# Side-chain replacements in a minibinder against a PD-(D/E)XK nuclease family protein

The target is a PD-(D/E)XK nuclease family protein from Actinomycetes.

Target sequence: AFHTWLEERFGAPRLLDVDELPGAADDDAAPDGELVELQERFLASEWADRVPVEVEVPFATVLAGVVVRGRMDAVFTAPGGRYDVVDWKTGRPPDGPAAEAAAVQLAAYRLAWAELAGVPVDRVRAAFHYVRSGVTVRPADLLDAEGLAALITGIPERLR

Starting binder sequence: MERDGFSVEVRDEDGRVIAYAQAISYAAARAGDLMVLVYQPDGPPQYLFYESEEDEIEDPEATLEAFVREFLAAQ

A model of the two together, with the target as the first chain:
């Protein structure tokens, strides 16, 4: 629900006032509290006032004989011909091994956008934005193409 | 990165294996994120990303299988 709301907010012509969010003006109704909270937290974030250049961008790219597929939630421009690829998270930020594993997703997205846009990878940054907490996480040292390929080809069948 | 991956075999109604899928981290899966390498008999391996809308995935193996079935059906 939140991703759908956000995609519509970014993708539709702004013919209607954003102050008309569901339940915002209705004293008699109790809106879905979790969805409304996520929407309010997003609107207070640094991302709410930025206009993305692309949203919900599908990609498929080949690394070491493996097709890496996904969908980037949003891409923004930044000064100096740079880009921010942002993935919206509605859960809690993970820690430890889970956080390290999640950063692999961002490495893939960063590489995918660089390829699609035809720019050097050092012009692209990637981040998770954890909507509920308002925290943007930009992992340092995201894997490059060689590192991601090595990770993908190094997963043995018996990692069970 | 910690190597705690897991895998499933995906079978058709006749019991034939139609895909092998490995998620690279059980910890990430429990936190709602699957990063999945899928092997199929015909074609190159696919590396896919699944995000749960919930804070966690209660049954990562079942979720992995269902996700891979959705991917295969969409091909």
């Amino acid at each position: 629900a939140f991703h759908t709301w956000l995609e519509e907010r970014f993708g539709a012509p702004r013919l209607l006032d954003v102050d008309e969010l569901p339940g915002a003006a209705d004293d008699d109704a109790a809106p879905d509290g979790e969805l409304v909270e996520l929407q309010e937290r997003f609107l207070a974030s640094e991302w709410a006032d930025r206009v993305p250049v692309e949203v919900e961008v599908p990609f498929a790219t080949v690394l070491a004989g493996v097709v890496v597929r996904g969908r980037m939630d949003a891409v923004f421009t930044a000064p100096g011909g740079r880009y921010d690829v942002v993935d919206w998270k509605t859960g809690r930020p993970p820690d430890g091994p889970a956080a390290e594993a999640a950063a692999v997703q961002l490495a893939a997205y960063r590489l995918a956008w660089a390829e699609l846009a035809g720019v050097p990878v050092d012009r692209v940054r990637a981040a998770f934005h954890y909507v509920r907490s308002g925290v943007t996480v930009r992992p340092a040292d995201l894997l490059d193409a060689e590192g991601l390929a090595a990770l993908i080809t190094g997963i043995p069948e018996r990692l069970r | 990165m910690e190597r705690d991956g897991f895998s499933v075999e995906v079978r058709d109604e006749d019991g034939r294996v139609i895909a092998y899928a490995q998620a690279i981290s059980y910890a990430a899966a429990r936190a709602g994120d699957l990063m999945v390498l899928v092997y199929q008999p015909d074609g190159p391996p696919q590396y896919l990303f699944y995000e749960s809308e919930e804070d966690e995935i209660e049954d990562p193996e079942a979720t992995l299988e269902a996700f891979v079935r959705e991917f295969l059906a969409a091909q």

All structures and binding effects described here are model predictions, and experiments might show otherwise.

## Variant 1

The starting binder receives Ala27Val and Glu51Gln. Ala27, in helix 1, rests on target Ala98. Glu51, in strand 4, forms a salt bridge with target Lys89 and a hydrogen bond with Gln105, close to the like-charged Asp73 and Asp87.

The modelled interface deteriorates sharply, and the starting design remains the running best. The variant cannot be placed reliably on the target, so lost charge pairing and crowding by valine are only possible causes.

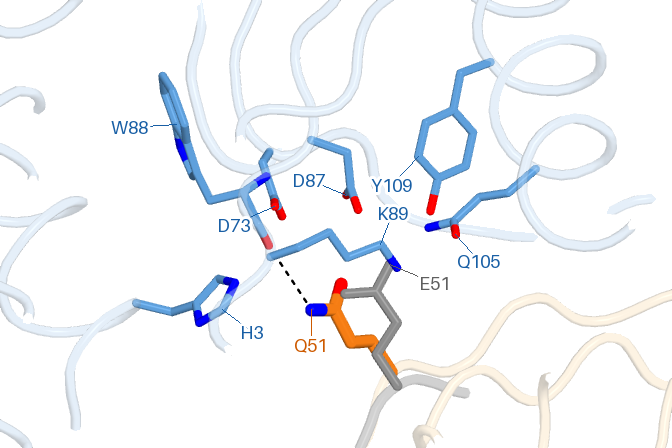
Glu51Gln near target Asp73, Asp87, Lys89 and Gln105, with the old side chain gray, the new one orange and target residues blue. Each close-up shows one of several predicted models, with close polar atoms joined by dashes; the text goes by what most predictions agree on, which may be fewer bonds.

## Variant 2

Arg3Tyr and Pro45Ala alter two binder loops. Arg3 only grazes target Leu151 and Leu159, while Pro45 lies against target Val66 and shares a backbone hydrogen bond with Val67.

Predicted affinity is higher, and both replacements are carried forward. Tyr3 settles against target Leu151, Ile155 and Pro156 and hydrogen-bonds to the Ile155 backbone, while Ala45 keeps proline's contacts. An aromatic ring plausibly suits this nonpolar patch better than a charged group, although neither replacement is tested alone.

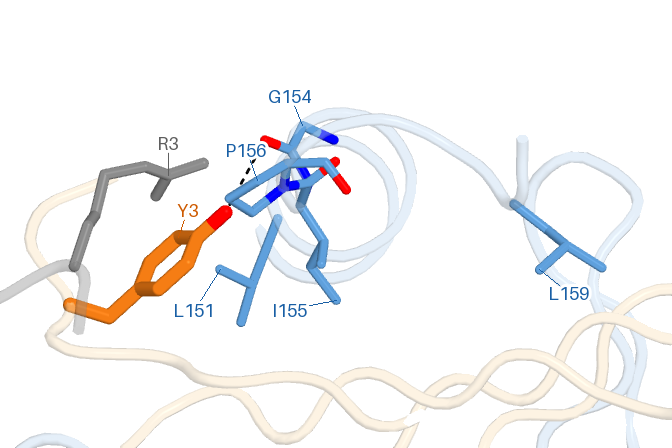
Arg3Tyr beside target Leu151, Ile155 and Pro156.

## Variant 3

This variant combines Tyr3Glu, Asp33Asn and Phe49Tyr. Tyr3 covers the patch around target Leu151, and Asp33, in strand 3, pairs with target Lys89. Phe49, in strand 4, sits among target Val68, Arg69, Gln105, Ala108 and Tyr109.

The set is expected to hurt binding greatly and is dropped. No dependable binding arrangement emerges. Charge on a nonpolar patch, a lost salt bridge or a buried hydroxyl could each contribute.

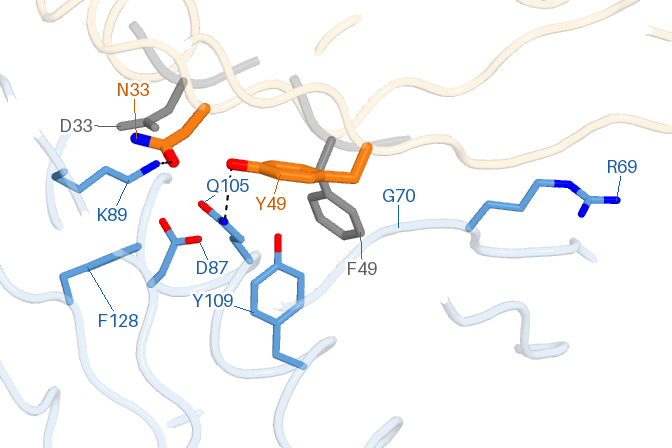
Phe49Tyr and Asp33Asn with target Arg69, Lys89, Gln105 and Tyr109.

## Variant 4

Met35Phe changes a strand 3 residue that touches target Ala101 and Ala102. Asp55Asn neutralizes a loop residue salt-bridged to target Arg132.

Predicted affinity is much lower than for the running best. Phe35 meets target Val104 instead, Asn55 hydrogen-bonds to target Thr90 and the Gly91 backbone, and binder Pro44 and Gln46 lose their packing against target Val67. The rigid ring may shift the binder's sheet, but its effect is not isolated.

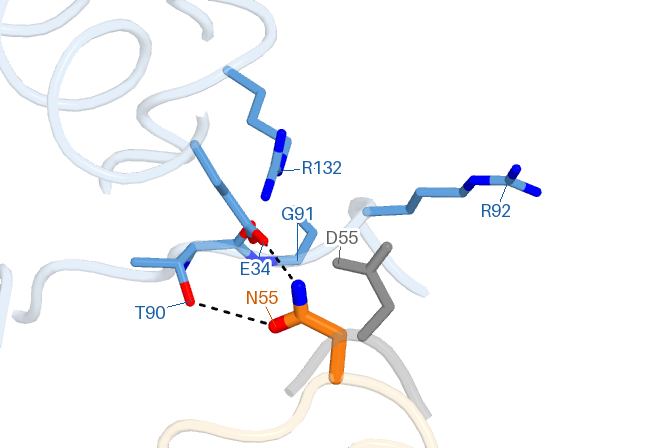
Asp55Asn near target Thr90, Gly91 and Arg132.

## Variant 5

The replacements are Tyr47Gln, Leu48Phe and Glu53Asp. In strand 4, Tyr47 pairs its backbone with target Val67 and Arg69 and contacts Val68 and Ile152, while Leu48 leans on target Arg69. The loop residue Glu53 hydrogen-bonds with target Ala1 and Thr90.

Here the modelled interface deteriorates markedly. Gln47 keeps the backbone pairing but leaves target Ile152, Phe48 stays on target Arg69, and Asp53 loses the hydrogen bonds. One possible cost is a polar amide in the hydrophobic surroundings of binder position 47.

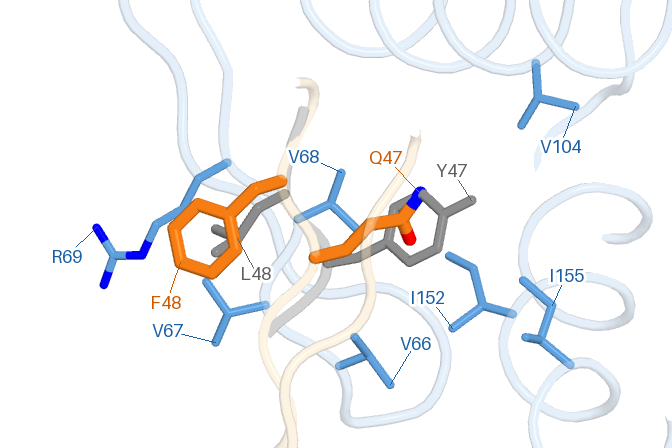
Tyr47Gln and Leu48Phe against target Val67, Val68, Arg69 and Ile152.

## Variant 6

Tyr20Phe accompanies Tyr47Leu and Leu48Trp. Tyr20, in strand 2, brushes target Glu157 to Leu159, whereas Tyr47 and Leu48 lie along the target strand from Val67 to Arg69.

Together they are expected to hurt binding. Phe20 contacts target Arg158, and Leu47 and Trp48 keep their predecessors' partners. Elsewhere, binder Tyr3 loses target Leu151 and binder Ala45 loses target Val66. The contacts do not single out a cause.

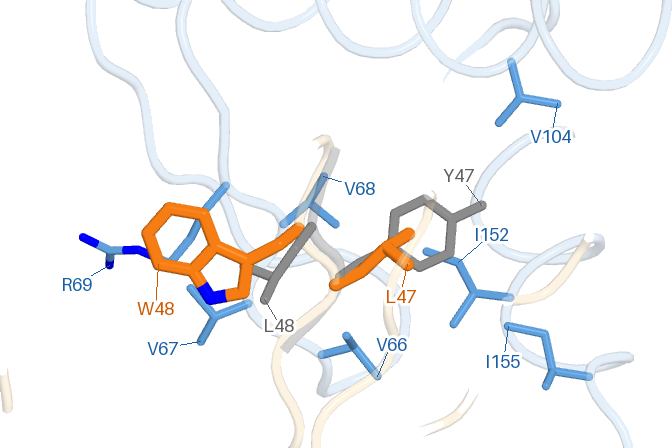
Tyr47Leu and Leu48Trp alongside target Val68, Arg69 and Ile152.

## Variant 7

Ala19Met, Phe49Val and Glu51Asp are made together. Ala19, in strand 2, has no stable target contact, Phe49 fills the site between target Val68 and Ala108, and Glu51 pairs with target Lys89.

The result is a far lower predicted affinity. Met19 stays clear of the target and Asp51 retains the salt bridge, but Val49 no longer reaches target Val68 or Ala108. Valine probably underfills this site, though the shorter acid could also matter.

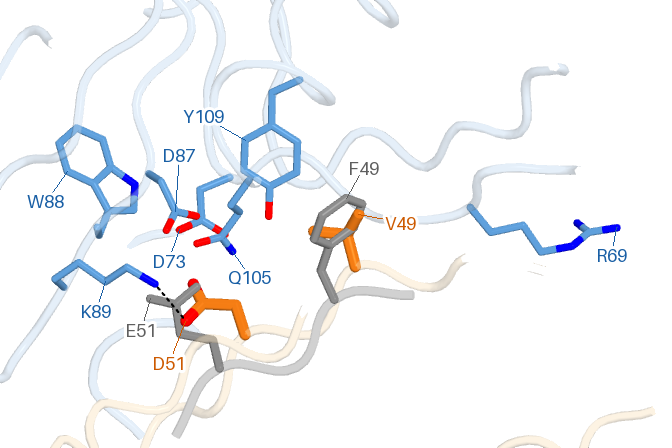
Phe49Val and Glu51Asp with target Lys89, Gln105 and Tyr109.

## Variant 8

Ala19Met now comes with Met35Leu and Glu53Asp. Ala19 lies off the interface, Met35 touches target Ala101 and Ala102, and Glu53 hydrogen-bonds with target Ala1 and Thr90.

Relative to the running best, the modelled interface deteriorates severely. Met19 again finds no partner, Leu35 moves to target Val104, and Asp53 makes only glancing contact. Binder Pro44 and Ala45 also lose packing. As with phenylalanine, leucine may fit position 35 less well than flexible, unbranched methionine.

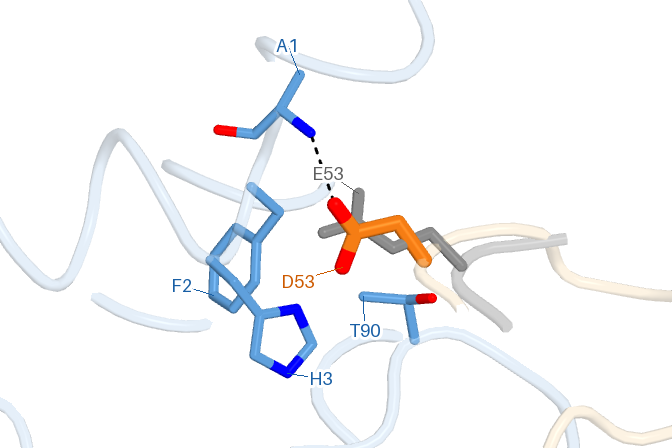
Glu53Asp near target Ala1, His3 and Thr90.

## Variant 9

Tyr3Phe removes the hydroxyl from the ring lying on target Leu151, Ile155 and Pro156. Ala27Ile enlarges the helix residue facing target Ala98.

This pair is expected to hurt substantially. Phe3 shifts toward target Glu100, Ala101 and Val104, keeping Leu151 but losing the hydrogen bond to Ile155, while Ile27 still meets target Ala98. The hydroxyl may help position the ring, and bulk at binder position 27 may be a separate burden.

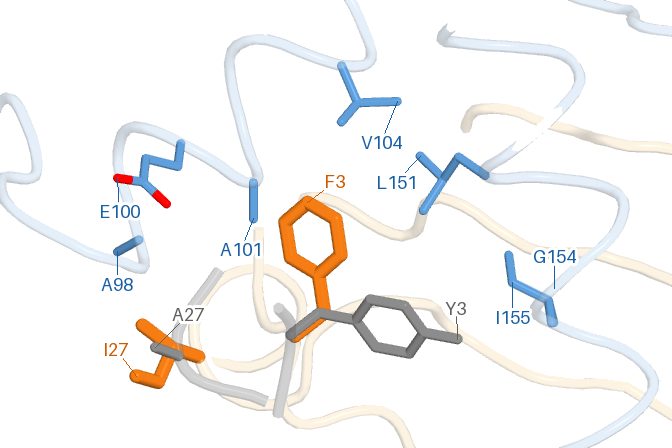
Tyr3Phe and Ala27Ile among target Ala98, Ala101, Val104 and Leu151.

## Variant 10

Phe49Met is paired with Glu53Asp. Phe49 spans from target Val68 and Arg69 to the helix bearing Gln105, Ala108 and Tyr109, and Glu53 bonds to target Ala1 and Thr90.

Predicted affinity is considerably lower. Met49 holds the helix contacts and gains a backbone hydrogen bond to target Arg69, but gives up packing against Val68 and Arg69. Asp53 hardly reaches the target. As with valine, the loss suggests that a phenyl ring bridges strand and helix better.

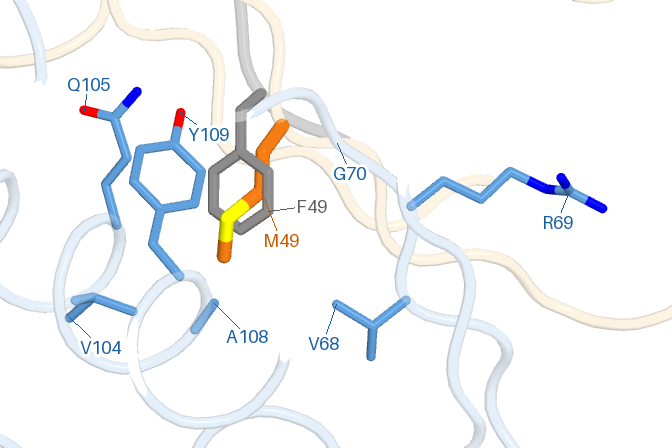
Phe49Met amid target Val68, Gln105, Ala108 and Tyr109.

## Variant 11

Tyr3Leu and Gln22Asn both face the target's C-terminal stretch. Tyr3 covers target Leu151, Ile155 and Pro156. Gln22, in strand 2, touches target Ile155 and hydrogen-bonds to the backbone of Pro156 and Glu157.

The modelled interface deteriorates. Leu3 retains only target Leu151, and Asn22 keeps target Ile155 without the hydrogen bonds. Both side chains appear too short to reach the backbone there, and leucine also lacks a polar group.

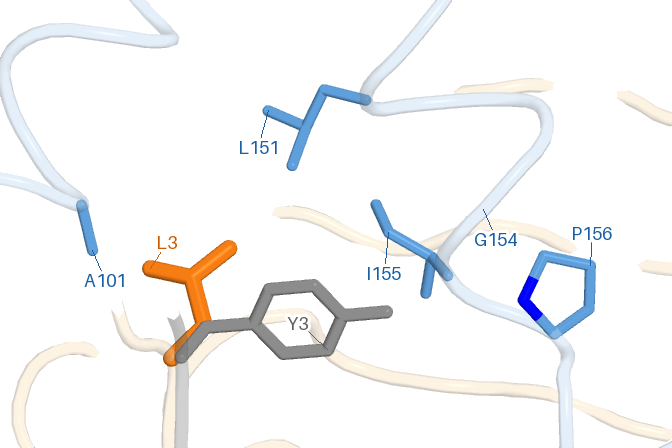
Tyr3Leu beside target Leu151, Ile155 and Pro156.

## Variant 12

This variant carries Met1Leu, Gln22Pro and Ala27Leu. In the running best, Met1 has no persistent partner, Gln22 bonds to the backbone of target Pro156 and Glu157, and Ala27 touches target Ala98.

These replacements are expected to hurt severely. The binder's placement is too uncertain to assign contacts. Proline lacks both a backbone NH and glutamine's amide, so it may disrupt strand 2, while leucine may crowd position 27.

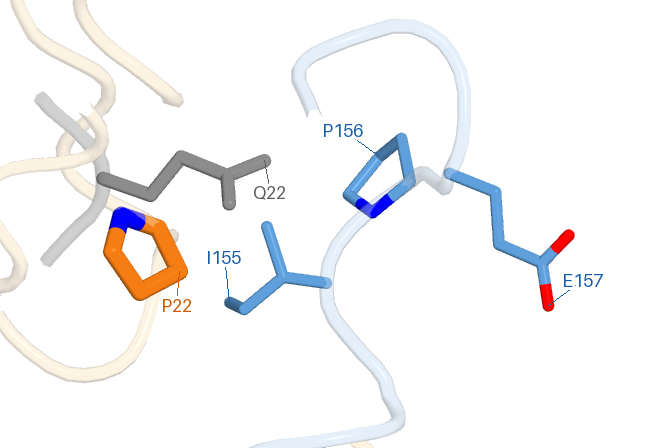
Gln22Pro next to target Ile155, Pro156 and Glu157.

## Variant 13

Tyr47Leu and Asp55Asn are combined. Tyr47 pairs with the target strand and contacts target Val68 and Ile152, and Asp55 forms the salt bridge to target Arg132.

The modelled interface improves, making this the running best. Leu47 preserves the backbone pairing and the contact with target Val68, while Asn55 merely skims target Gly91 and Arg92. Binder Tyr3 gains target Ala101, and binder Phe71 gains target Arg69. These contacts do not clearly explain the gain, but the outcome suggests that the setbacks in variants 4 and 6 involve the accompanying replacements.

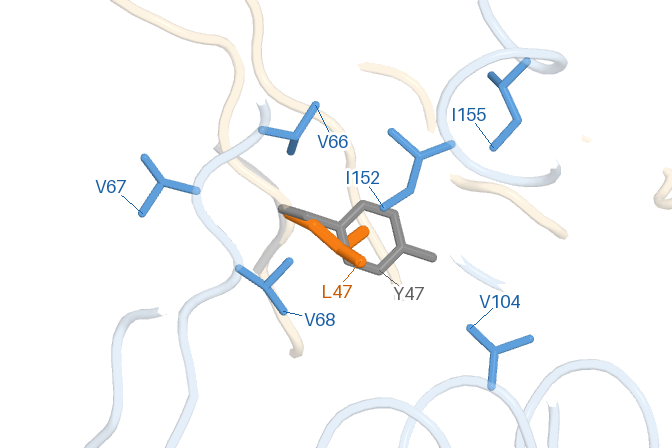
Tyr47Leu with target Val67, Val68 and Ile152.

## Variant 14

Gln22Leu, Ala28Asp and Pro44Asp are introduced. Gln22 now lies against target Ile155 and Leu159, Ala28 in helix 1 grazes target Ala98 and Ala101, and the loop residue Pro44 touches target Val67.

Predicted affinity is lower, so the running best stands. Leu22 keeps only target Leu159, Asp28 has no lasting contact, and Asp44 stays on target Val67. Binder Met35 loses target Ala101 and Ala102, which binder Tyr26 now touches. The lost amide or either new charge could be responsible.

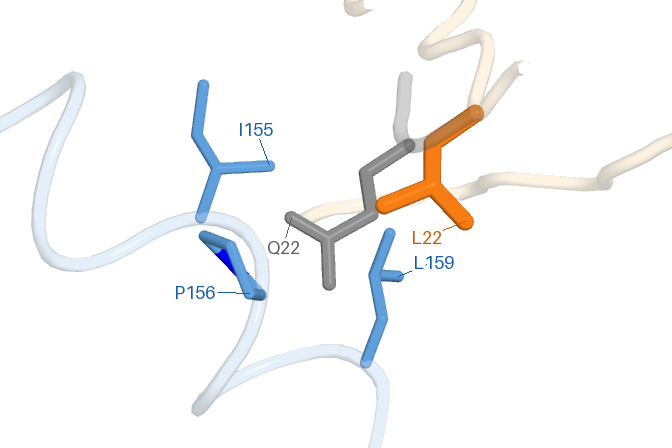
Gln22Leu near target Ile155, Pro156 and Leu159.

## Variant 15

Met1Gly removes a side chain that now touches target Glu100. Phe49Asp puts an acid in place of the ring among target Val68, Arg69, Gln105, Ala108 and Tyr109.

The modelled interface deteriorates greatly. Gly1 has scarcely any contact. Asp49 hydrogen-bonds to target Gln105, Tyr109 and the backbone of Arg69 and Arg71, but leaves Val68 and Ala108. These bonds probably cannot repay the lost packing and the cost of burying a charge.

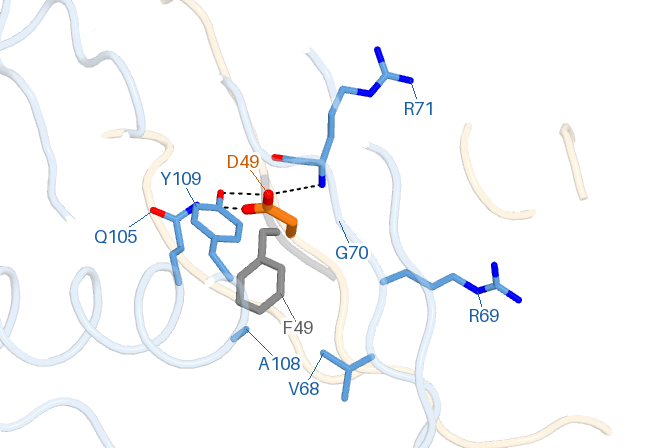
Phe49Asp among target Val68, Arg71, Gln105 and Tyr109.

## Variant 16

Arg30Glu reverses a helix 1 charge that has no steady target partner. Ala45Pro restores the original residue beside target Val66 and Val67, and Glu53Asp shortens a side chain that now only brushes target Ala1 and Thr90.

The combination is expected to help, and all three replacements are kept. Their own contacts change little, leaving the cause unclear, although proline may stiffen the loop entering strand 4. Elsewhere, the backbone of binder Met1 bonds to target Glu100, and binder Tyr3 gains contact with target Gly154 and a hydrogen bond to the Leu151 backbone.

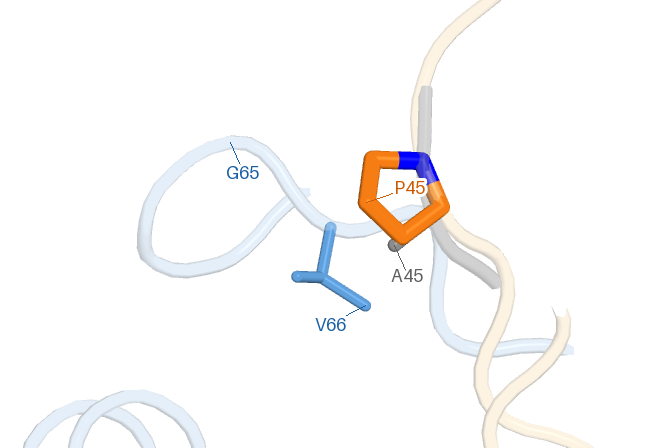
Ala45Pro beside target Gly65 and Val66.

## Final design and target preferences

Variant 16 is the overall best, differing from the start by Arg3Tyr, Arg30Glu, Tyr47Leu, Glu53Asp and Asp55Asn. Its interface is modelled with confidence, and its predicted affinity is much higher than the starting design's.

Final sequence: MEYDGFSVEVRDEDGRVIAYAQAISYAAAEAGDLMVLVYQPDGPPQLLFYESDENEIEDPEATLEAFVREFLAAQ

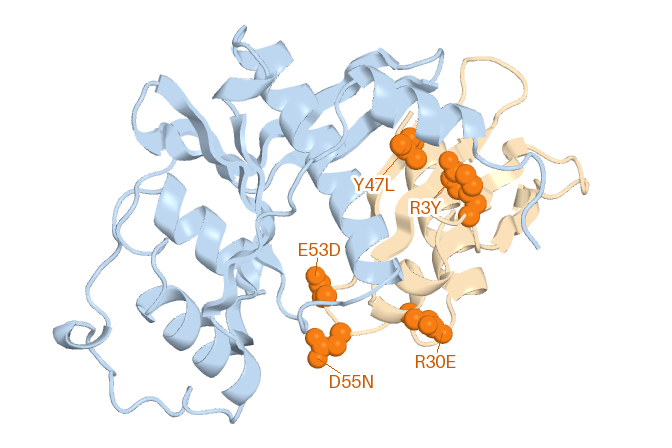
The final complex, with the target pale blue, the binder pale orange and side chains that differ from the start as orange spheres.

The predictions favor a binder that pairs its backbone with target Val67 and Arg69 through positions 45 and 47, with a hydrophobic side chain such as leucine at 47. They favor phenylalanine at binder position 49, bridging target Val68 and the helix around Ala108, and tyrosine at position 3, combining packing near target Leu151 and Ile155 with a hydrogen bond to the backbone.

Around this core, the favored designs keep binder Gln22 within reach of the target's C-terminal backbone, small Ala27 against target Ala98, flexible Met35 against target Ala101, and the acids Asp33 and Glu51 beside target Lys89.

The predictions argue against smaller or polar residues at binder position 49, glutamine at 47, bulk at 27, branched or aromatic residues at 35, replacing Tyr3 or Gln22, and neutralizing the acids at 33 and 51. Because every variant carries several replacements, each of these preferences remains an inference.